# Designing a minibinder for the peroxiredoxin Bcp

The target was the bacterial thioredoxin-dependent peroxiredoxin Bcp.

Target sequence: MKIKVGSKIENIELSTADGNIFKTSSLKNKRYLLTFYRFASCPLCNLRINEFVKRYDEFGENFTMVGIFHSSTKNLNHFTSHHKVPFILLADENYKYFKKYEVERSFFRFFISQVTLGPKIFFAMFKGFIPYRIKGHIEILPVDILVNEMGVVEKVKYGKDIGDHLSFDEIKNFSQKDS

Starting binder: GEGLEILLKFYEKYPKAFYKFYKERIAKSKDEETREFYKEFGDFSDETLKKLMKMLFEAYIEYYKKVKKVN

Folding the sequences together gives this model.
Amino acid sequence: MKIKVGSKIENIELSTADGNIFKTSSLKNKRYLLTFYRFASCPLCNLRINEFVKRYDEFGENFTMVGIFHSSTKNLNHFTSHHKVPFILLADENYKYFKKYEVERSFFRFFISQVTLGPKIFFAMFKGFIPYRIKGHIEILPVDILVNEMGVVEKVKYGKDIGDHLSFDEIKNFSQKDS
Amino acid sequence: GEGLEILLKFYEKYPKAFYKFYKERIAKSKDEETREFYKEFGDFSDETLKKLMKMLFEAYIEYYKKVKKVN
């Protein structure tokens, strides 16, 4: 079932990139961004994570991020550990939560993205985010969810292309809201 | 699937056309993100663009081969 504004997010239990079990229920009384990314080597996904790391001090103090990839733990660690993220990255190797929340897949939109987002893809690769090994589903479209301190969804965006996310300013403003 | 196969067949047959297309798109973009590309890229060489394009499509070819073997 697609995630709806006003619903309580159910617990997500997955391995972190470094092999520990993480449960989103542990984020009691915290605001967070929940993102369904794509495959672990995705240039645009890694570019976005890089920007979040560079600008992490702009977010509110009662805020974190949870990013979920369709990947094994080992493959996720391989392609993301260099970021040294101050937030949580999770591996959904069995596609359990991608399927549960109806994360979209589209080869047509993937194909169109090579045209419309090609320059941004090459920019991400120029910064070092090279997808020399692709494991998972290449055609996954991302999802961004803003979850408040009560575990209630305040905003959801099912992306229309492989790079379609909530803006940095939207996430920043959400992270700084008073309860 | 079918969209990736079409893309790869076209790339394999006309790689110079892909290079020219992306070079022109990078040069002609006017959005804010593309202006930042120009600042951070600098004027990266034609060799760099060709190398990145080759790396991307080789990765897609390898991925397609694995998907085809499974299916």

All structures here were modeled, so every binding outcome is a prediction rather than a measurement.

## Trial 1: Y60F/Y63L

We begin in the binder's fourth helix, where Y60F/Y63L was predicted to destabilize the complex severely. Y60 had packed against the target's F110, I134 and I138 and hydrogen-bonded to Q114, while Y63 had bonded to the target backbone at G136 and I138. Neither replacement has a hydroxyl to make such bonds, which may explain why the variant could not be placed reliably. We kept the starting design.

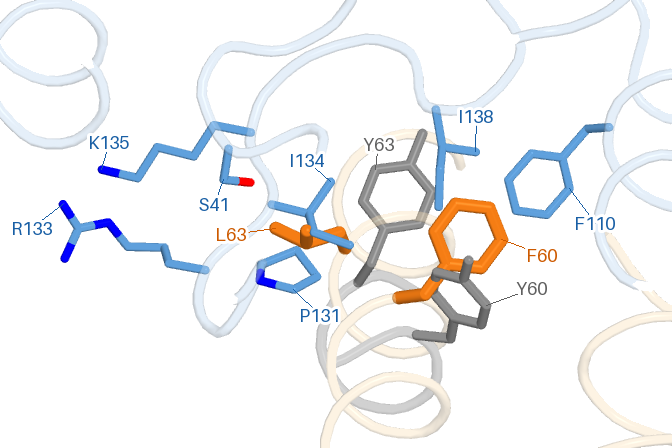
Y60F/Y63L laid onto the earlier pose near target F110, I134 and I138, with old side chains gray, new ones orange and target residues blue. Here and below, any dashes link polar atoms that lie close in one sampled model; the text follows the consensus of the predictions, so the two can differ.

## Trial 2: L7F/R25A

By the model, L7F/R25A made the design more likely to bind. In the first helix, L7 had touched the target's F111, and the larger phenylalanine reached Q114 as well. In the second, R25 gave up a hydrogen bond to the backbone of target V115, and alanine settled against P119. The binder's L4 also gained contacts with target F111 and I138. A closer nonpolar fit plausibly outweighed the lost bond, though we cannot credit either substitution alone. This became the best design so far.

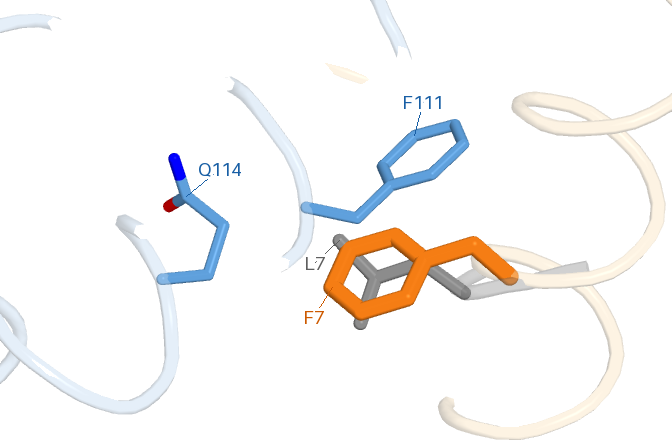
L7F beside target F111 and Q114.

## Trial 3: L49Q/L52N

With L49Q/L52N, binding became far less likely in the model. Both leucines, in the fourth helix, had rested on the target's F122, and L52 also touched M125 and F126. Amides are poor partners for such a greasy surface, and no dependable pose emerged. Both leucines stayed.

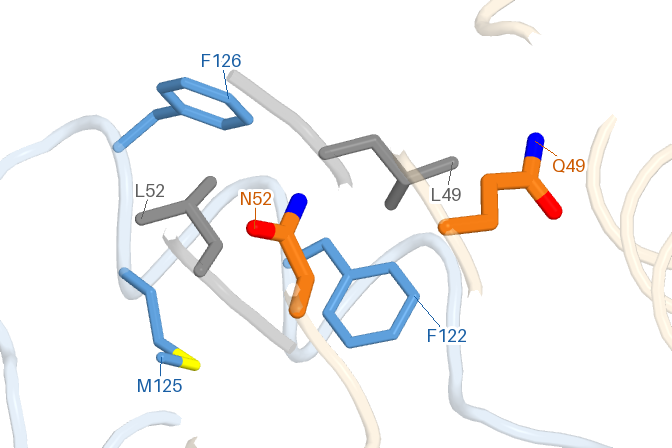
L49Q/L52N with target F122, M125 and F126.

## Trial 4: Y22Q

Y22Q, in the second helix, was predicted to destabilize the complex greatly. Tyrosine had done two jobs, bonding to the backbone of target Q114 and packing against Q114, G118 and F122. Glutamine kept that bond and added one to V115, but left G118 and F122 for V115 and P119. Apparently, extra hydrogen bonding could not replace the ring's packing, and we retained tyrosine.

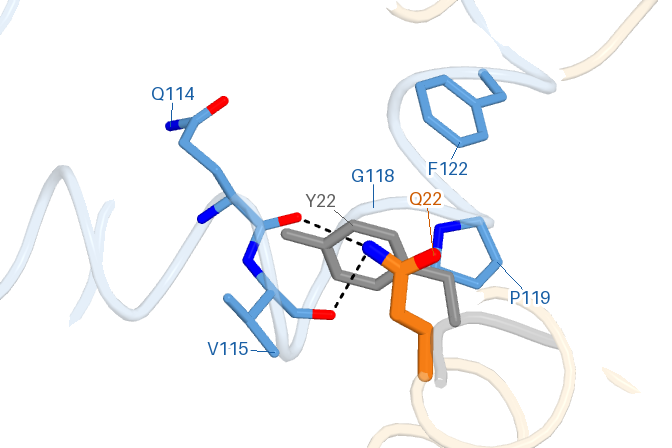
Y22Q near target Q114, V115, G118, P119 and F122, with the old binder laid onto the new pose.

## Trial 5: Y38M/A59M

The model judged Y38M/A59M much less likely to bind. Y38, in the third helix, had bonded to the backbone of target P119 and packed on F123, whereas methionine only grazed P119. At binder position 59, the longer side chain traded target I134 for I130, P131 and Y132. Losing the tyrosine's anchorage is a plausible cause, but crowding at 59 could have contributed. Neither substitution was kept.

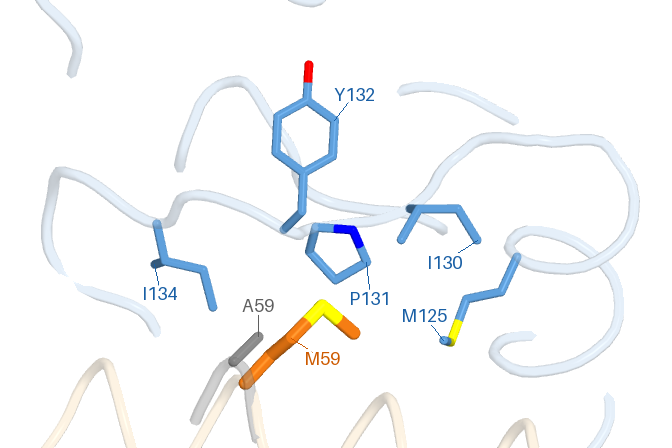
A59M among target M125, I130, P131, Y132 and I134.

## Trial 6: G1L/L4F

At the binder's N-terminus, G1L/L4F was predicted to destabilize the complex. Position 1 hardly met the target's F107 with either residue. L4 had contacted target F107, F111 and I138, and phenylalanine exchanged I138 for F110. Farther away, the binder's L56 lost target I121. The extra bulk seemed to rearrange the packing without improving it, so we set this pair aside.

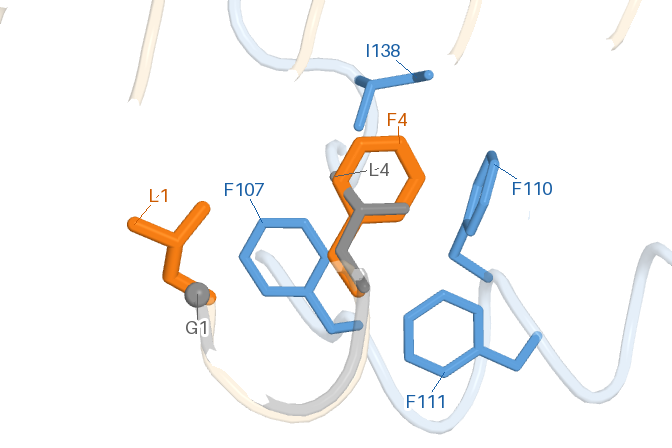
G1L/L4F with target F107, F110, F111 and I138.

## Trial 7: I26R/E33K

For I26R/E33K, the prediction was a large destabilization of the complex. I26 had packed on the target's P119, while E33 lay against F123 and close to the similarly charged E51. You might expect lysine to benefit from that neighbor, but neither new residue held a lasting target contact. The binder's A25 and Y38 lost their interactions with P119 too, suggesting that this region had loosened. The best design so far stood.

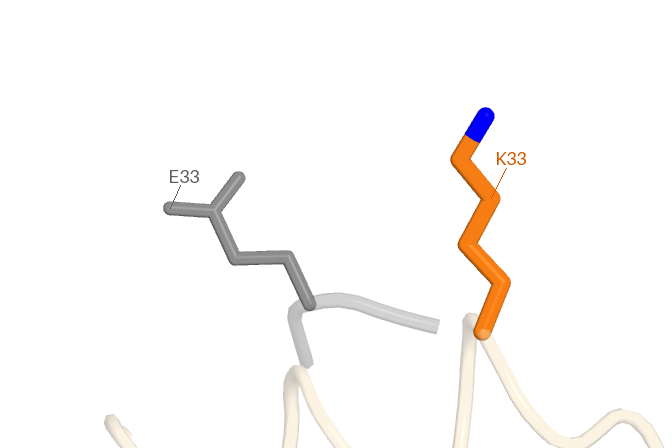
E33K, with the old binder laid onto the new pose and no target residue near enough to draw.

## Trial 8: M53K

M53K left the design far less likely to bind, by the model. This fourth-helix methionine had packed against the target's F122, and with lysine there was no credible pose. The side chains are similar in length, so the likely problem was burying a charge in a hydrophobic contact. Methionine remained.

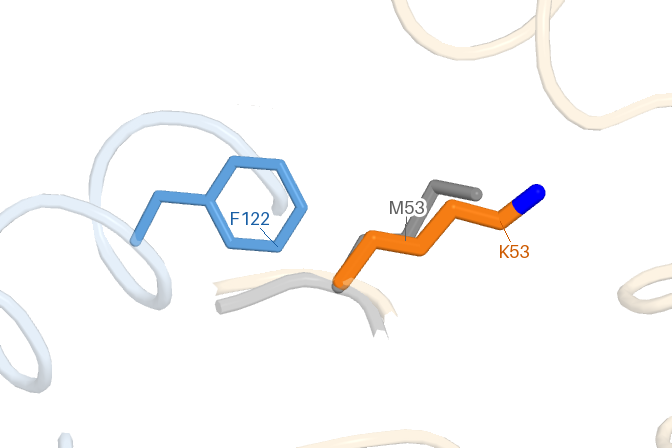
M53K next to target F122.

## Trial 9: F7M/A25L

Revisiting binder positions 7 and 25 with F7M/A25L gave a design the model found less likely to bind. Methionine touched the target's F111 and Q114, just as phenylalanine had, and leucine added V115 to alanine's contact with P119. The contacts alone did not explain the decline, although a rigid ring may suit F111 better than a flexible chain. We stayed with F7 and A25.

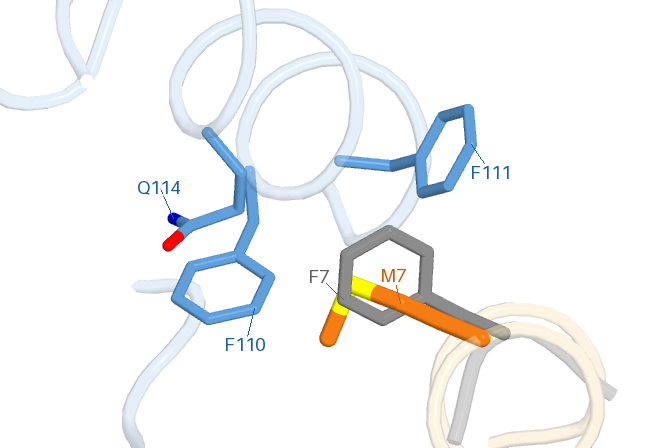
F7M near target F110, F111 and Q114.

## Trial 10: Y22L/E33L

A sharply destabilized complex was predicted for Y22L/E33L. Leucine at 22 preserved packing on target G118 and F122 but lost the bond to the Q114 backbone. Leucine at 33 still touched target F123, without the repulsion from E51. Recall that Y22Q had kept the bond and lost that packing. Together, the trials suggested that position 22 needed both, though E33L may have shared the blame here. We discarded the pair.

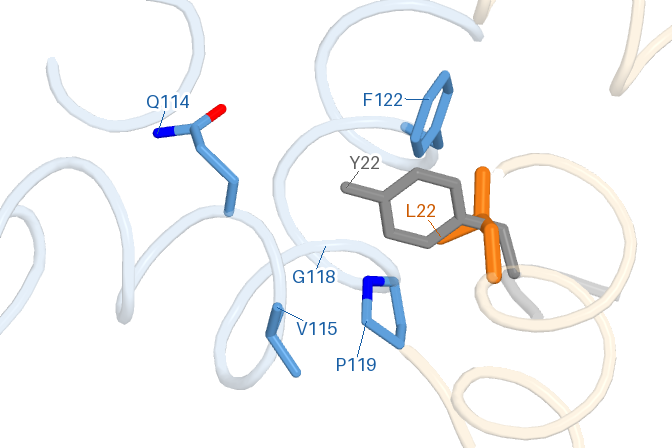
Y22L with target Q114, V115, G118, P119 and F122.

## Trial 11: E33A/L56E

According to the model, E33A/L56E made binding much less likely, and no trustworthy pose was found. L56, in the fourth helix, had nestled against the target's I121, F122 and M125, where a carboxylate would be costly to bury. That seemed the likelier cause, although alanine at 33 also shortened a side chain that had touched target F123. Neither was carried forward.

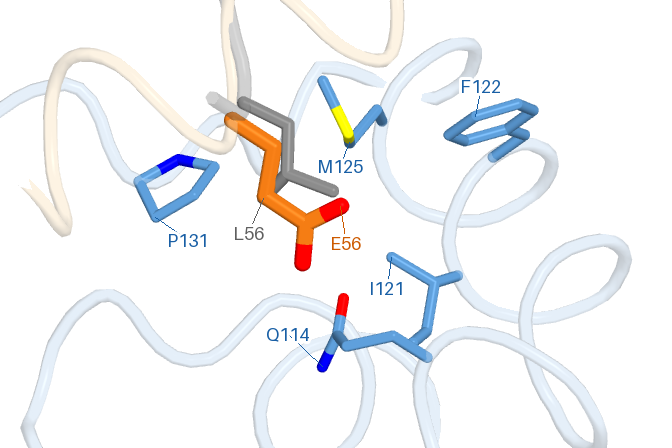
L56E among target Q114, I121, F122, M125 and P131.

## Trial 12: Y63N

On its own, Y63N was predicted to destabilize the complex substantially. Tyrosine had packed along target I134, G136 and I138, bonding to the backbone of the latter two. Asparagine bonded to I134 and G136 instead and still touched both isoleucines, while the binder's L4 lost target F107 and I138. As the earlier Y60F/Y63L result also hinted, this loop seemed to favor tyrosine's combination of a broad ring and a far-reaching hydroxyl. Y63 stayed.

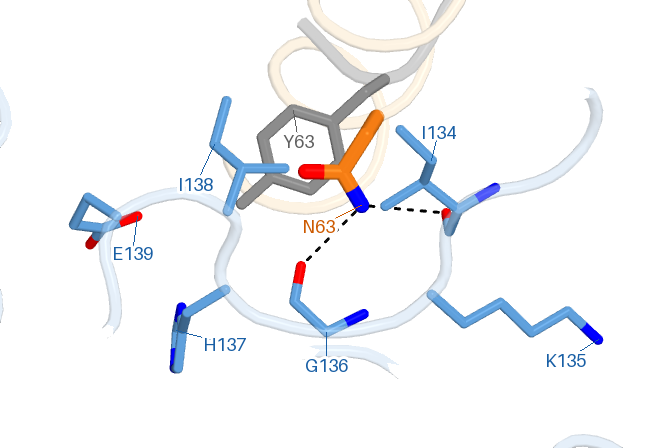
Y63N beside the target loop from I134 to E139.

## Trial 13: F37Y

In the third helix, F37Y was predicted to stabilize the complex. Phenylalanine had packed on the target's F123 and F126; tyrosine kept F123 and reached L47 in place of F126. The binder's Y60 also regained target I138, while L4 lost it. No new hydrogen bond appeared, so the gain may have come from a better-seated ring. F37Y joined L7F/R25A in the best design so far.

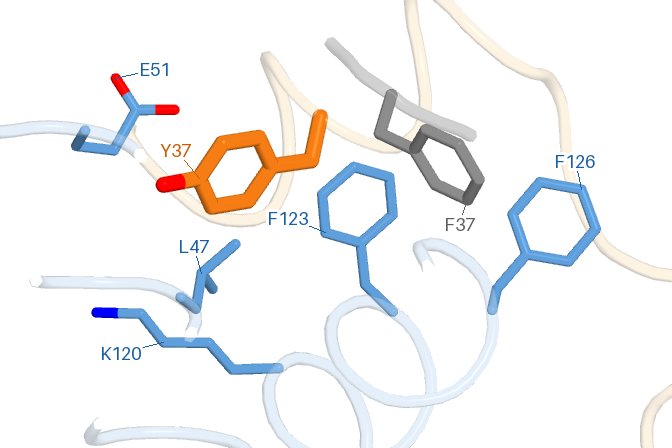
F37Y with target L47, E51, K120, F123 and F126.

## Trial 14: F18Y

The same chemical change in the second helix, F18Y, made binding far less likely in the model. F18 had made no consistent target contact, and tyrosine gained a bond to the backbone of target Q114. However, the binder's Y22 lost its packing on Q114, L4 lost target F107, and L56 lost target I121. Accommodating the hydroxyl may have disturbed the surrounding fit. We kept F18.

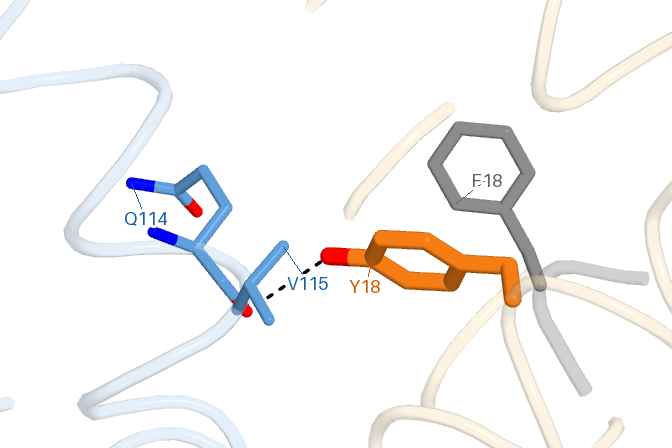
F18Y near target Q114 and V115.

## Trial 15: T34I/M55I

T34I/M55I left the predicted stability of the complex essentially unchanged. Isoleucine at 34 extended threonine's contact with target P119 to K120 and F123, while position 55 moved from target I130 to M125. The binder's D31 gained a salt bridge to target K120, but Y37 lost L47 and Y38 lost P119. Gains and losses apparently canceled, and the pair was not adopted.

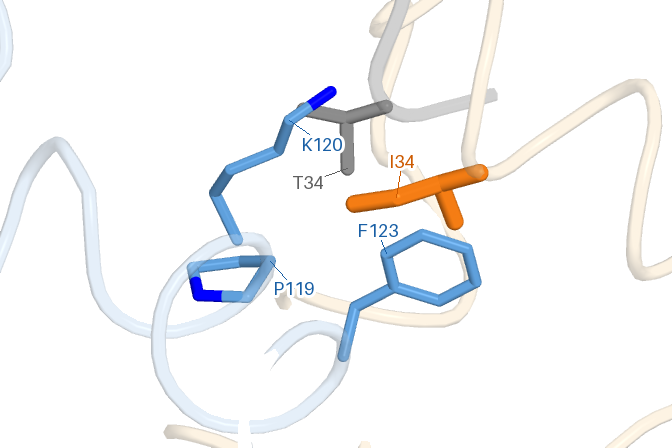
T34I against target P119, K120 and F123.

## What this target wants from a binder

The best design overall carried L7F/R25A/F37Y. It had a confidently modeled interface and was predicted to be more likely to bind than the starting design.

Final binder: GEGLEIFLKFYEKYPKAFYKFYKEAIAKSKDEETREYYKEFGDFSDETLKKLMKMLFEAYIEYYKKVKKVN

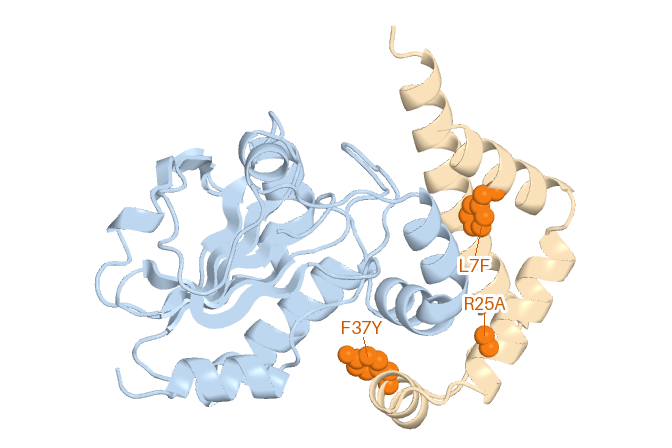
The whole final complex, with the target pale blue, the binder pale orange and side chains that differ from the start as orange spheres.

So what should we take away? The predictions favored a hydrophobic core of binder L49, L52, M53 and L56 around target F122 and its neighbors. They also favored tyrosines at binder positions 22, 38, 60 and 63, which combined ring packing with hydrogen bonds, mostly to the target backbone. The evidence was most direct for 22 and 63, which were each substituted alone.

Around that core, the model preferred tyrosine at 37 against target L47 and F123, and phenylalanine at 7 on target F111 paired with a small alanine at 25 by target P119. Binder L4 and I26 supplied further nonpolar packing, and E33 formed a salt bridge with target K120 in the final model.

The predictions argued against charges or amides in the core, smaller replacements for the hydrogen-bonding tyrosines, and a hydroxyl at binder position 18. A new contact or hydrogen bond was not enough when the packing around it suffered.